# Mutations in a minibinder against an ArsR-type helix-turn-helix protein

A single histidine stands out in an otherwise largely hydrophobic, helical site bordered by charged side chains. The site belongs to the target, an HTH arsR-type domain-containing protein from the Patescibacteria group. All structures and binding outcomes here are computed predictions, not laboratory measurements.

Target sequence: MITNYRSLERVVKGFANHNRLKILELLKKEPELSVADIAERLKIGYENTSDHIRKLAIAGLVMKRNDGPNVRHKLTFRANSILVFCKKLE

Starting binder sequence: SRRRDRLTEEQALALLRAIRDVLRAAPGGELPRAELERRTKREFRRRMPRRSWEPMEYLFDALIDP

A model of the two together, with the target as the first chain:
Amino acid sequence: MITNYRSLERVVKGFANHNRLKILELLKKEPELSVADIAERLKIGYENTSDHIRKLAIAGLVMKRNDGPNVRHKLTFRANSILVFCKKLE
Amino acid sequence: SRRRDRLTEEQALALLRAIRDVLRAAPGGELPRAELERRTKREFRRRMPRRSWEPMEYLFDALIDP
């Protein structure tokens, strides 16, 4: 088996961050949020939120849903599996 | 809590590093999936002796079998 380590690194580093974990947990509970929605819920700046969401998208953990001027976001299947892992650590 | 999230991050990074080191040690950088898991479990337990493998199995599966 050939494993692409850089792809795995991207995924782990994508979710191994406190704010990004909070974004994933929020989107699990309230799917289809815009950047502004997420920023408001988590009380972090819009620019910081946008950057976190971009990193999550590059890692394949969040996907965009273009709906005219308001881009909304939802979890991928891989992100759901990672949140199961996070819950098991409790 | 922020402390819990930090512990989650530390364990996830430890798993990533275990996978890296197992693959680096493998001839040709390749292993069958079952052997990769077995050696990664052993390396993870060495790095994190007070942590259970059982939760990590979920992360390992999510990373290797998306």

The 66-residue binder meets the target mainly through two helices. Helix 1 runs past target His18, Phe15 and Leu8, while helix 3 lies against target Arg78, Phe85 and Lys88. All mutations are in the binder, and each variant is compared with the parent sequence, the best design at that point.

(1) If Pro55 in helix 3 is changed to Ala, the parent sequence is predicted to be the far better binder. The proline ring rests against target Lys88 and Leu89, whereas the smaller alanine only grazes these residues and Phe85. Reduced packing may account for the loss in this background. The parent is kept.

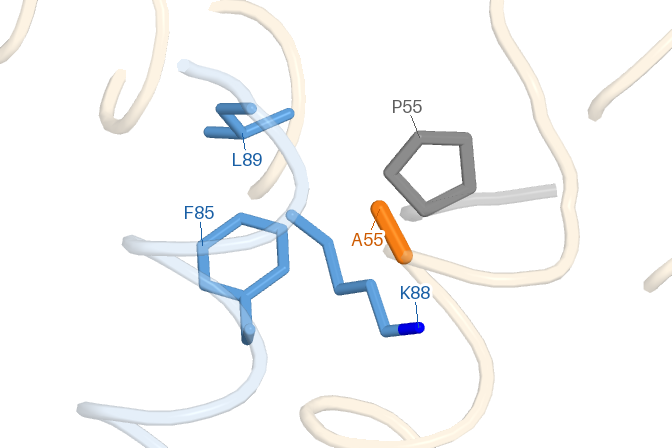
Pro55 to Ala beside target Phe85, Lys88 and Leu89, with the old side chain gray, the new one orange and target residues blue. Throughout, dashed lines are the polar contacts of just the one model drawn; a bond that most other predictions lack is treated as absent in the text.

(2) The sequence containing Arg4 to Lys and Glu30 to Asp binds far more loosely in the prediction. In the parent, Arg4 of helix 1 forms salt bridges with target Glu25 and Glu90, and loop residue Glu30 touches target Met1 and Ile2. Although both charges are preserved, the variant cannot be placed reliably on the target. It is dropped, with neither mutation singled out as the cause.

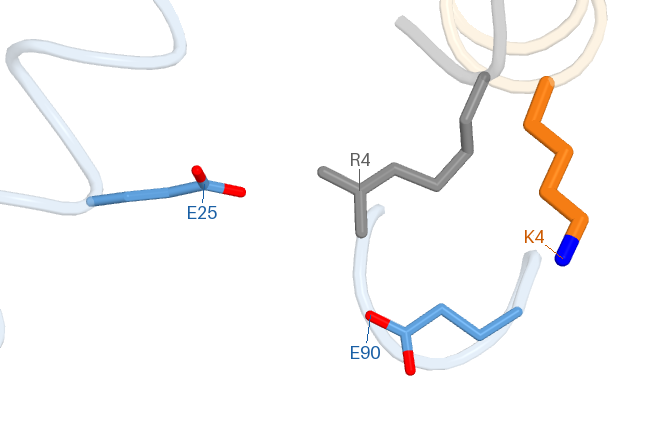
Arg4 to Lys near target Glu25 and Glu90, with the variant overlaid on the parent's pose.

(3) The variant with Arg42 to Ala and Pro66 to Asn is expected to bind more avidly than the parent. Position 42 in helix 2 has no consistent target contact with either side chain. At the binder's C-terminus, asparagine only brushes target Arg78, where proline packs, and binder Thr8 gains contact with target Phe15. These changes do not clearly explain the gain or assign it to one mutation. Both are carried forward.

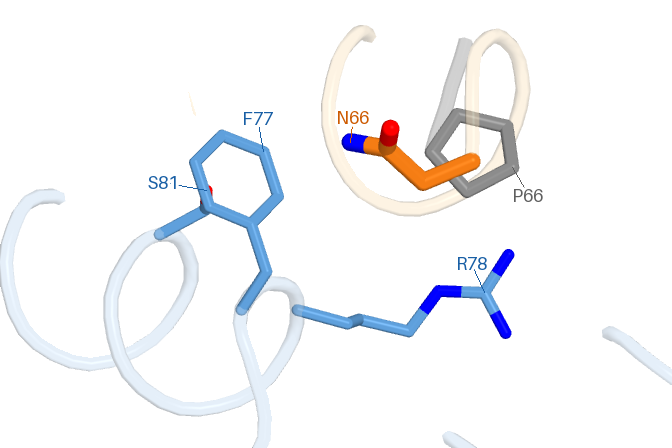
Pro66 to Asn near target Phe77, Arg78 and Ser81.

(4) If we change Glu54 in helix 3 to Asp, we see looser predicted binding. Glutamate just reaches target Lys88, while aspartate, one methylene shorter, keeps no regular contact with the target. The shorter acid may forfeit a charge attraction to the lysine. Glu54 stays.

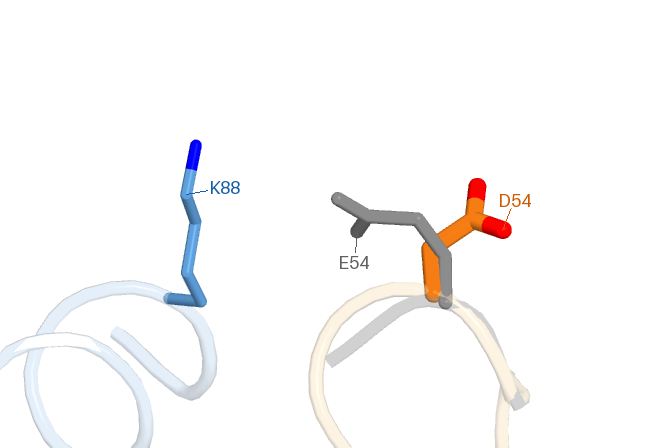
Glu54 to Asp near target Lys88.

(5) For Asp5 to Glu in helix 1, computed binding is far weaker than the parent's. Both acids hydrogen-bond to target His18 and lie against His18 and Leu21. The close approach to like-charged target Glu25 disappears, as does the contact between binder Leu23 and target Thr3. The contacts do not explain so large a loss, and the mutation is discarded.

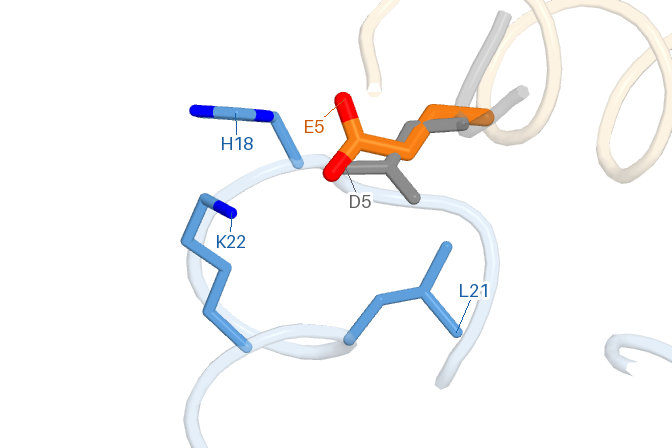
Asp5 to Glu beside target His18, Leu21 and Lys22.

(6) If Thr8 in helix 1 is changed to Ile, the parent is predicted to be outperformed. Threonine contacts target Phe15 and Leu21, while isoleucine contacts Leu21, Cys86 and Leu89. Exchanging a hydroxyl for a larger hydrocarbon group probably suits this nonpolar patch, where a buried polar group gives up water for little return. Ile8 joins the parent sequence.

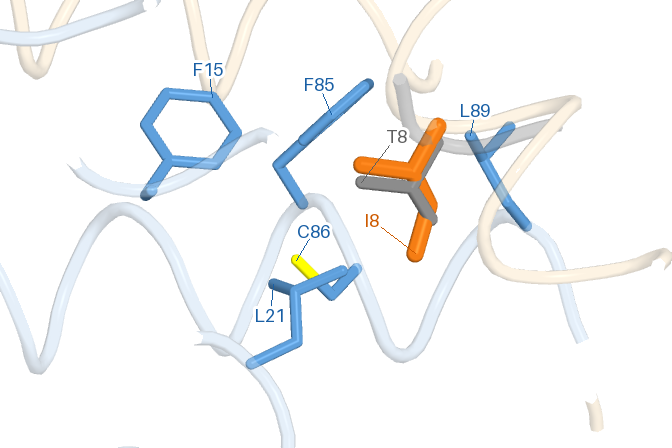
Thr8 to Ile among target Phe15, Leu21, Phe85, Cys86 and Leu89.

(7) The sequence containing Arg20 to Pro and Glu30 to Arg binds with essentially unchanged tightness in the prediction. In helix 1, position 20 trades contact with target Tyr5 for target Leu8. Loop position 30 gives up its faint contact with target Met1 and Ile2, and binder Asp5 leaves target Leu21. Either these contacts matter little or the two mutations offset each other. Neither is retained.

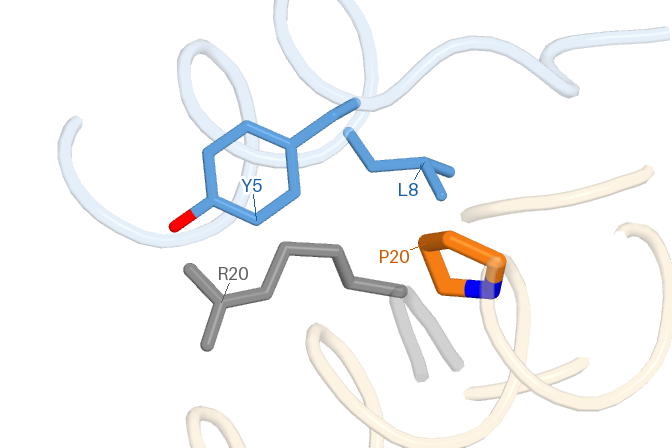
Arg20 to Pro near target Tyr5 and Leu8.

(8) The Pro55 to Ala variant of the current parent is expected to bind about as well as that parent. Packing of this helix 3 position against target Phe85, Lys88 and Leu89 becomes marginal, and binder Glu54 loses a salt bridge to target Lys88. The contrast with variant 1 suggests that mutations adopted since then make this packing less critical. Pro55 remains.

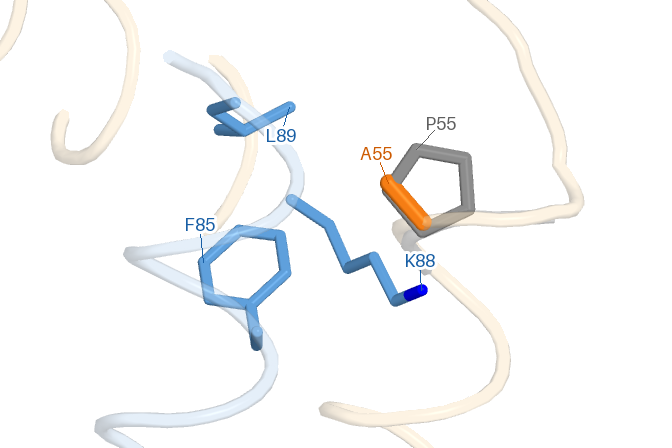
Pro55 to Ala beside target Phe85, Lys88 and Leu89.

(9) If we introduce Asp5 to Glu again, modelled binding holds steady. Either acid hydrogen-bonds to target His18 and rests on His18 and Leu21. The penalty in variant 5 therefore seems to depend on the surrounding sequence more than on side-chain length alone. The parent is unchanged.

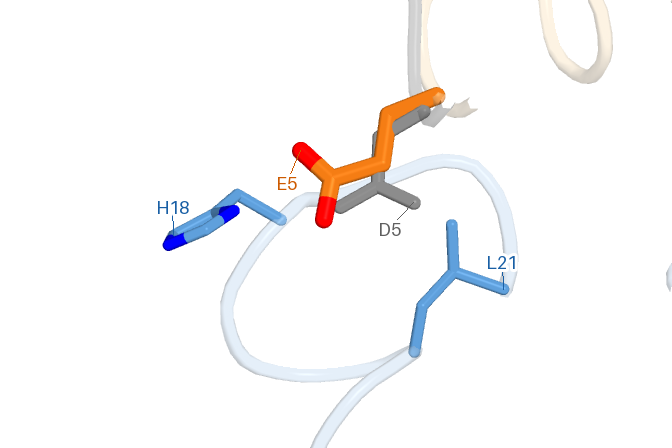
Asp5 to Glu beside target His18 and Leu21.

(10) For Ile8 to Thr with Met56 to Ala, predicted binding is far weaker than the parent's. Ile8 had engaged target Leu21, Cys86 and Leu89, and Met56 in helix 3 had covered target Phe85, but the variant has no dependable binding geometry. Trimming hydrophobic side chains from both helices probably removes too much packing. Variant 6 already favors isoleucine, but the share due to Ala56 is not isolated. Both mutations are rejected.

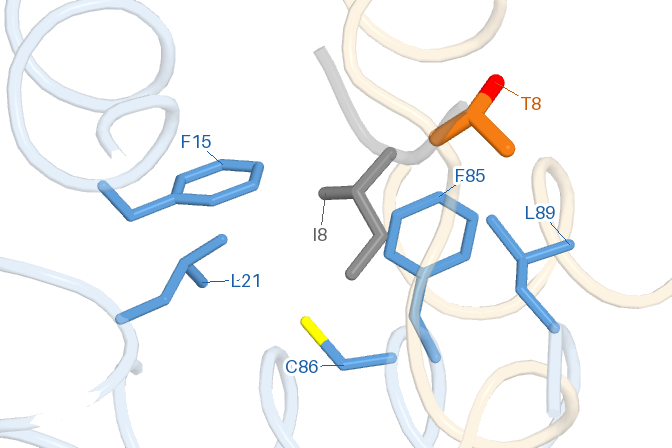
Ile8 to Thr, overlaid on the parent's pose, among target Phe15, Leu21, Cys86 and Leu89.

(11) If Ala12 to Leu and Leu59 to Phe go ahead together, the parent is predicted to be much the better binder. Ala12 in helix 1 and Leu59 in helix 3 converge on target Phe15, and Leu59 also meets target Phe85. With both enlarged, the binder's placement becomes uncertain. Crowding is a plausible cause, though either mutation could be responsible, and neither is kept.

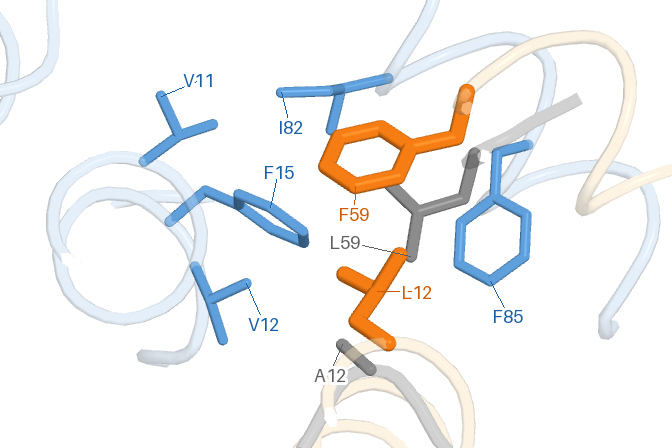
Ala12 to Leu and Leu59 to Phe around target Val11, Val12, Phe15, Ile82 and Phe85.

(12) The sequence containing Tyr58 to Gln in helix 3 is computed to bind more tightly. Glutamine preserves the tyrosine's contacts with target Val84, Phe85 and Lys88 and adds a hydrogen bond to the backbone of target Ser81. Its flexible side chain apparently supplies enough packing while positioning an amide for the new bond. Gln58 is carried forward.

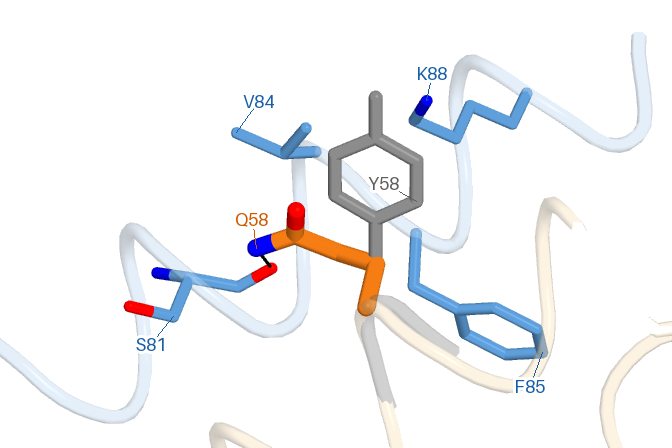
Tyr58 to Gln beside target Ser81, Val84, Phe85 and Lys88.

(13) The Leu59 to Val variant is expected to bind far less avidly than the parent. From helix 3, leucine spans target Phe15 and Phe85, but the shorter valine reaches only Phe85, probably leaving a gap. Binder Arg4 also loses its salt bridge and packing with target Glu90, and binder Pro32 replaces Arg33 against target Met1. Leu59 stays.

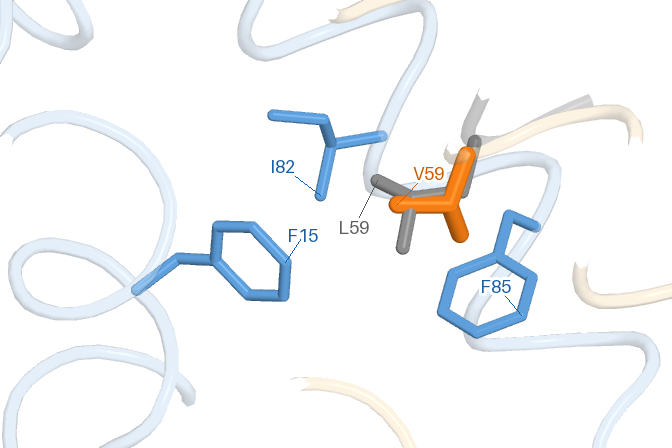
Leu59 to Val among target Phe15, Ile82 and Phe85.

(14) If we change loop residue Leu31 to Met, predicted binding stays level. Both residues form a backbone-to-backbone hydrogen bond with target Met1. That bond needs no side-chain atoms, which may explain the tolerance. The mutation is not adopted.

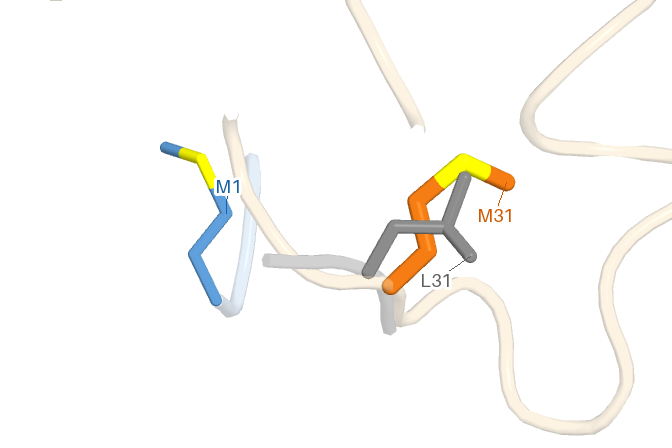
Leu31 to Met beside target Met1.

(15) For Asp5 to Thr in helix 1, modelled binding is on par with the parent's. Threonine retains the hydrogen bond to target His18 and the contact with Leu21, and adds packing against target Asn17 and His18. Elsewhere, binder Asn66 leaves target Arg78. A negative charge at position 5 appears unnecessary in this background, but without a gain Asp5 remains.

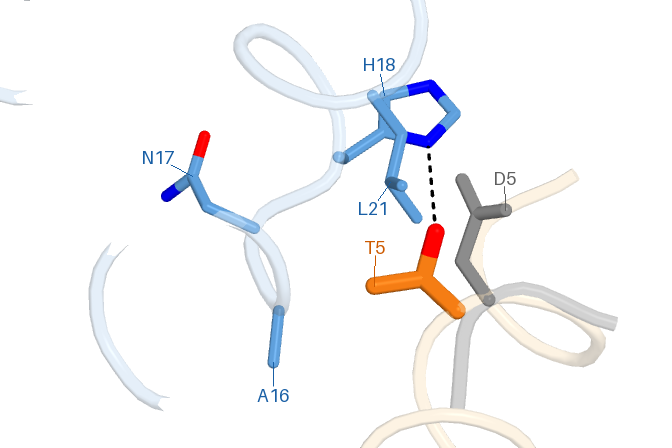
Asp5 to Thr near target Ala16, Asn17, His18 and Leu21.

(16) If Arg20 to Asn and Leu31 to Phe are made together, the parent is predicted to be matched. Asparagine in helix 1 still lies against target Tyr5, while the loop phenylalanine loses the backbone hydrogen bond to target Met1 and only skims that residue. This edge of the interface seems permissive. Neither mutation is carried forward.

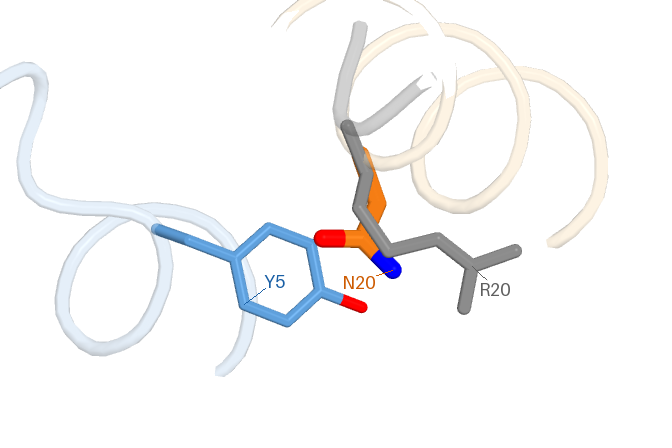
Arg20 to Asn beside target Tyr5.

(17) The sequence containing Ile8 to Lys and Ile64 to Leu is predicted to bind far more loosely. Lys8 keeps contact with target Cys86 and Leu89 and pairs with Glu90, but leaves target Phe15 and Leu21. Binder Arg4 loses both salt bridges, and position 64 in helix 3 shifts from target Met1 to Leu8. Lysine may disturb the nonpolar patch and compete with Arg4, although its effect cannot be separated from that of Leu64. Both are discarded.

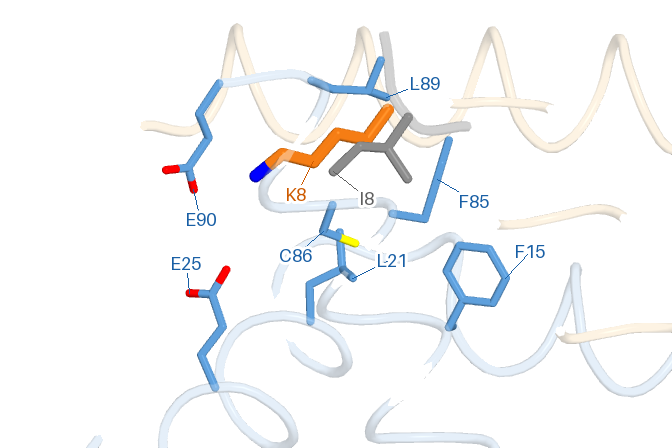
Ile8 to Lys among target Phe15, Leu21, Glu25, Cys86, Leu89 and Glu90.

(18) The Leu59 to Ile variant is expected to bind far less avidly than the parent. Isoleucine still meets target Phe15 and Phe85 and even adds Ile82. However, binder Gln58 loses its bond to target Ser81 and its contact with Lys88, and binder Leu23 leaves target Thr3. Branching next to the backbone, shared with valine, may alter how helix 3 sits. Leucine is retained.

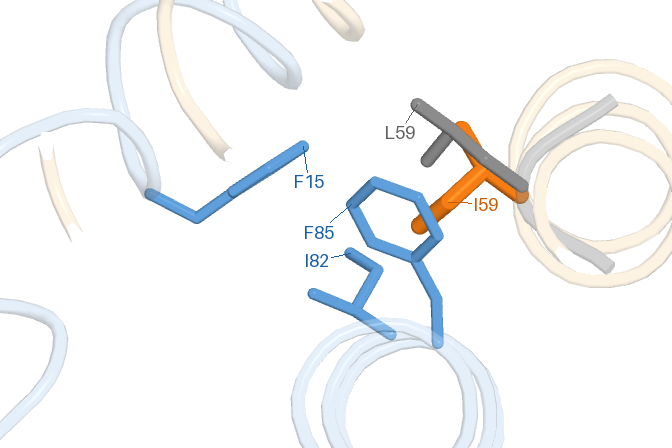
Leu59 to Ile among target Phe15, Ile82 and Phe85.

(19) If we change Ile19 in helix 1 to Asn, we see far looser computed binding. Isoleucine sits against target Leu8, whereas the variant yields no reliable bound arrangement. A polar amide is probably a poor partner for that hydrocarbon side chain. Ile19 stays.

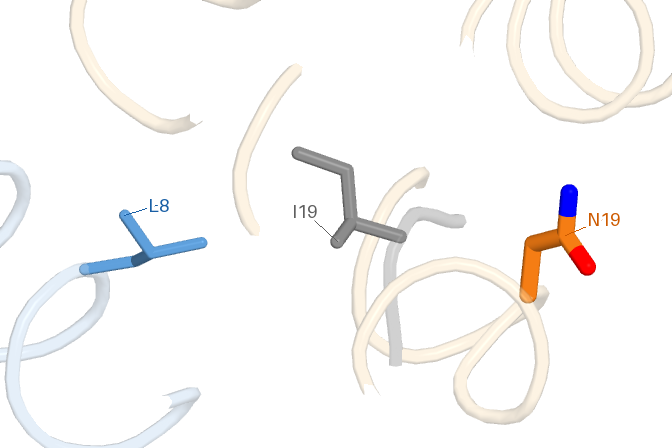
Ile19 to Asn near target Leu8, with the variant overlaid on the parent's pose.

The best design overall is variant 12, which carries Thr8 to Ile, Arg42 to Ala, Tyr58 to Gln and Pro66 to Asn. It is predicted to bind far better than the starting design, and its interface is modelled with confidence.

Final binder sequence: SRRRDRLIEEQALALLRAIRDVLRAAPGGELPRAELERRTKAEFRRRMPRRSWEPMEQLFDALIDN

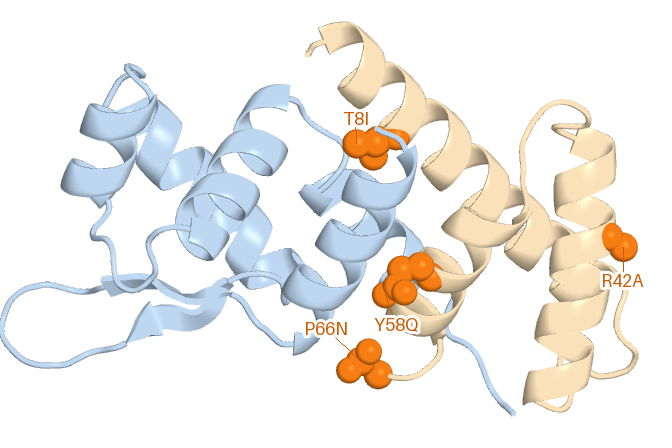
The final complex, with the target pale blue, the binder pale orange and side chains that differ from the start as orange spheres.

The predictions favor a closely fitted hydrophobic center. This means isoleucine at binder position 8 against target Phe15, Leu21, Cys86 and Leu89, leucine at 59 across target Phe15 and Phe85, and isoleucine at 19 against target Leu8. Binder Ala12 and Met56 are prudent to keep, as is Arg4 opposite target Glu25 and Glu90, although each is tested only alongside another mutation.

Around this center, the predictions favor glutamine at binder position 58 for the backbone of target Ser81, and glutamate over aspartate at 54 near target Lys88. In the later parents, position 5 accepts different hydrogen-bonding partners for target His18 and position 55 accepts alanine, though Asp5 and Pro55 are safer across backgrounds. Binder positions 20 and 31 tolerate variety. The changes to avoid are polar side chains at 8 or 19, valine or isoleucine at 59, and added bulk at 12 and 59 together.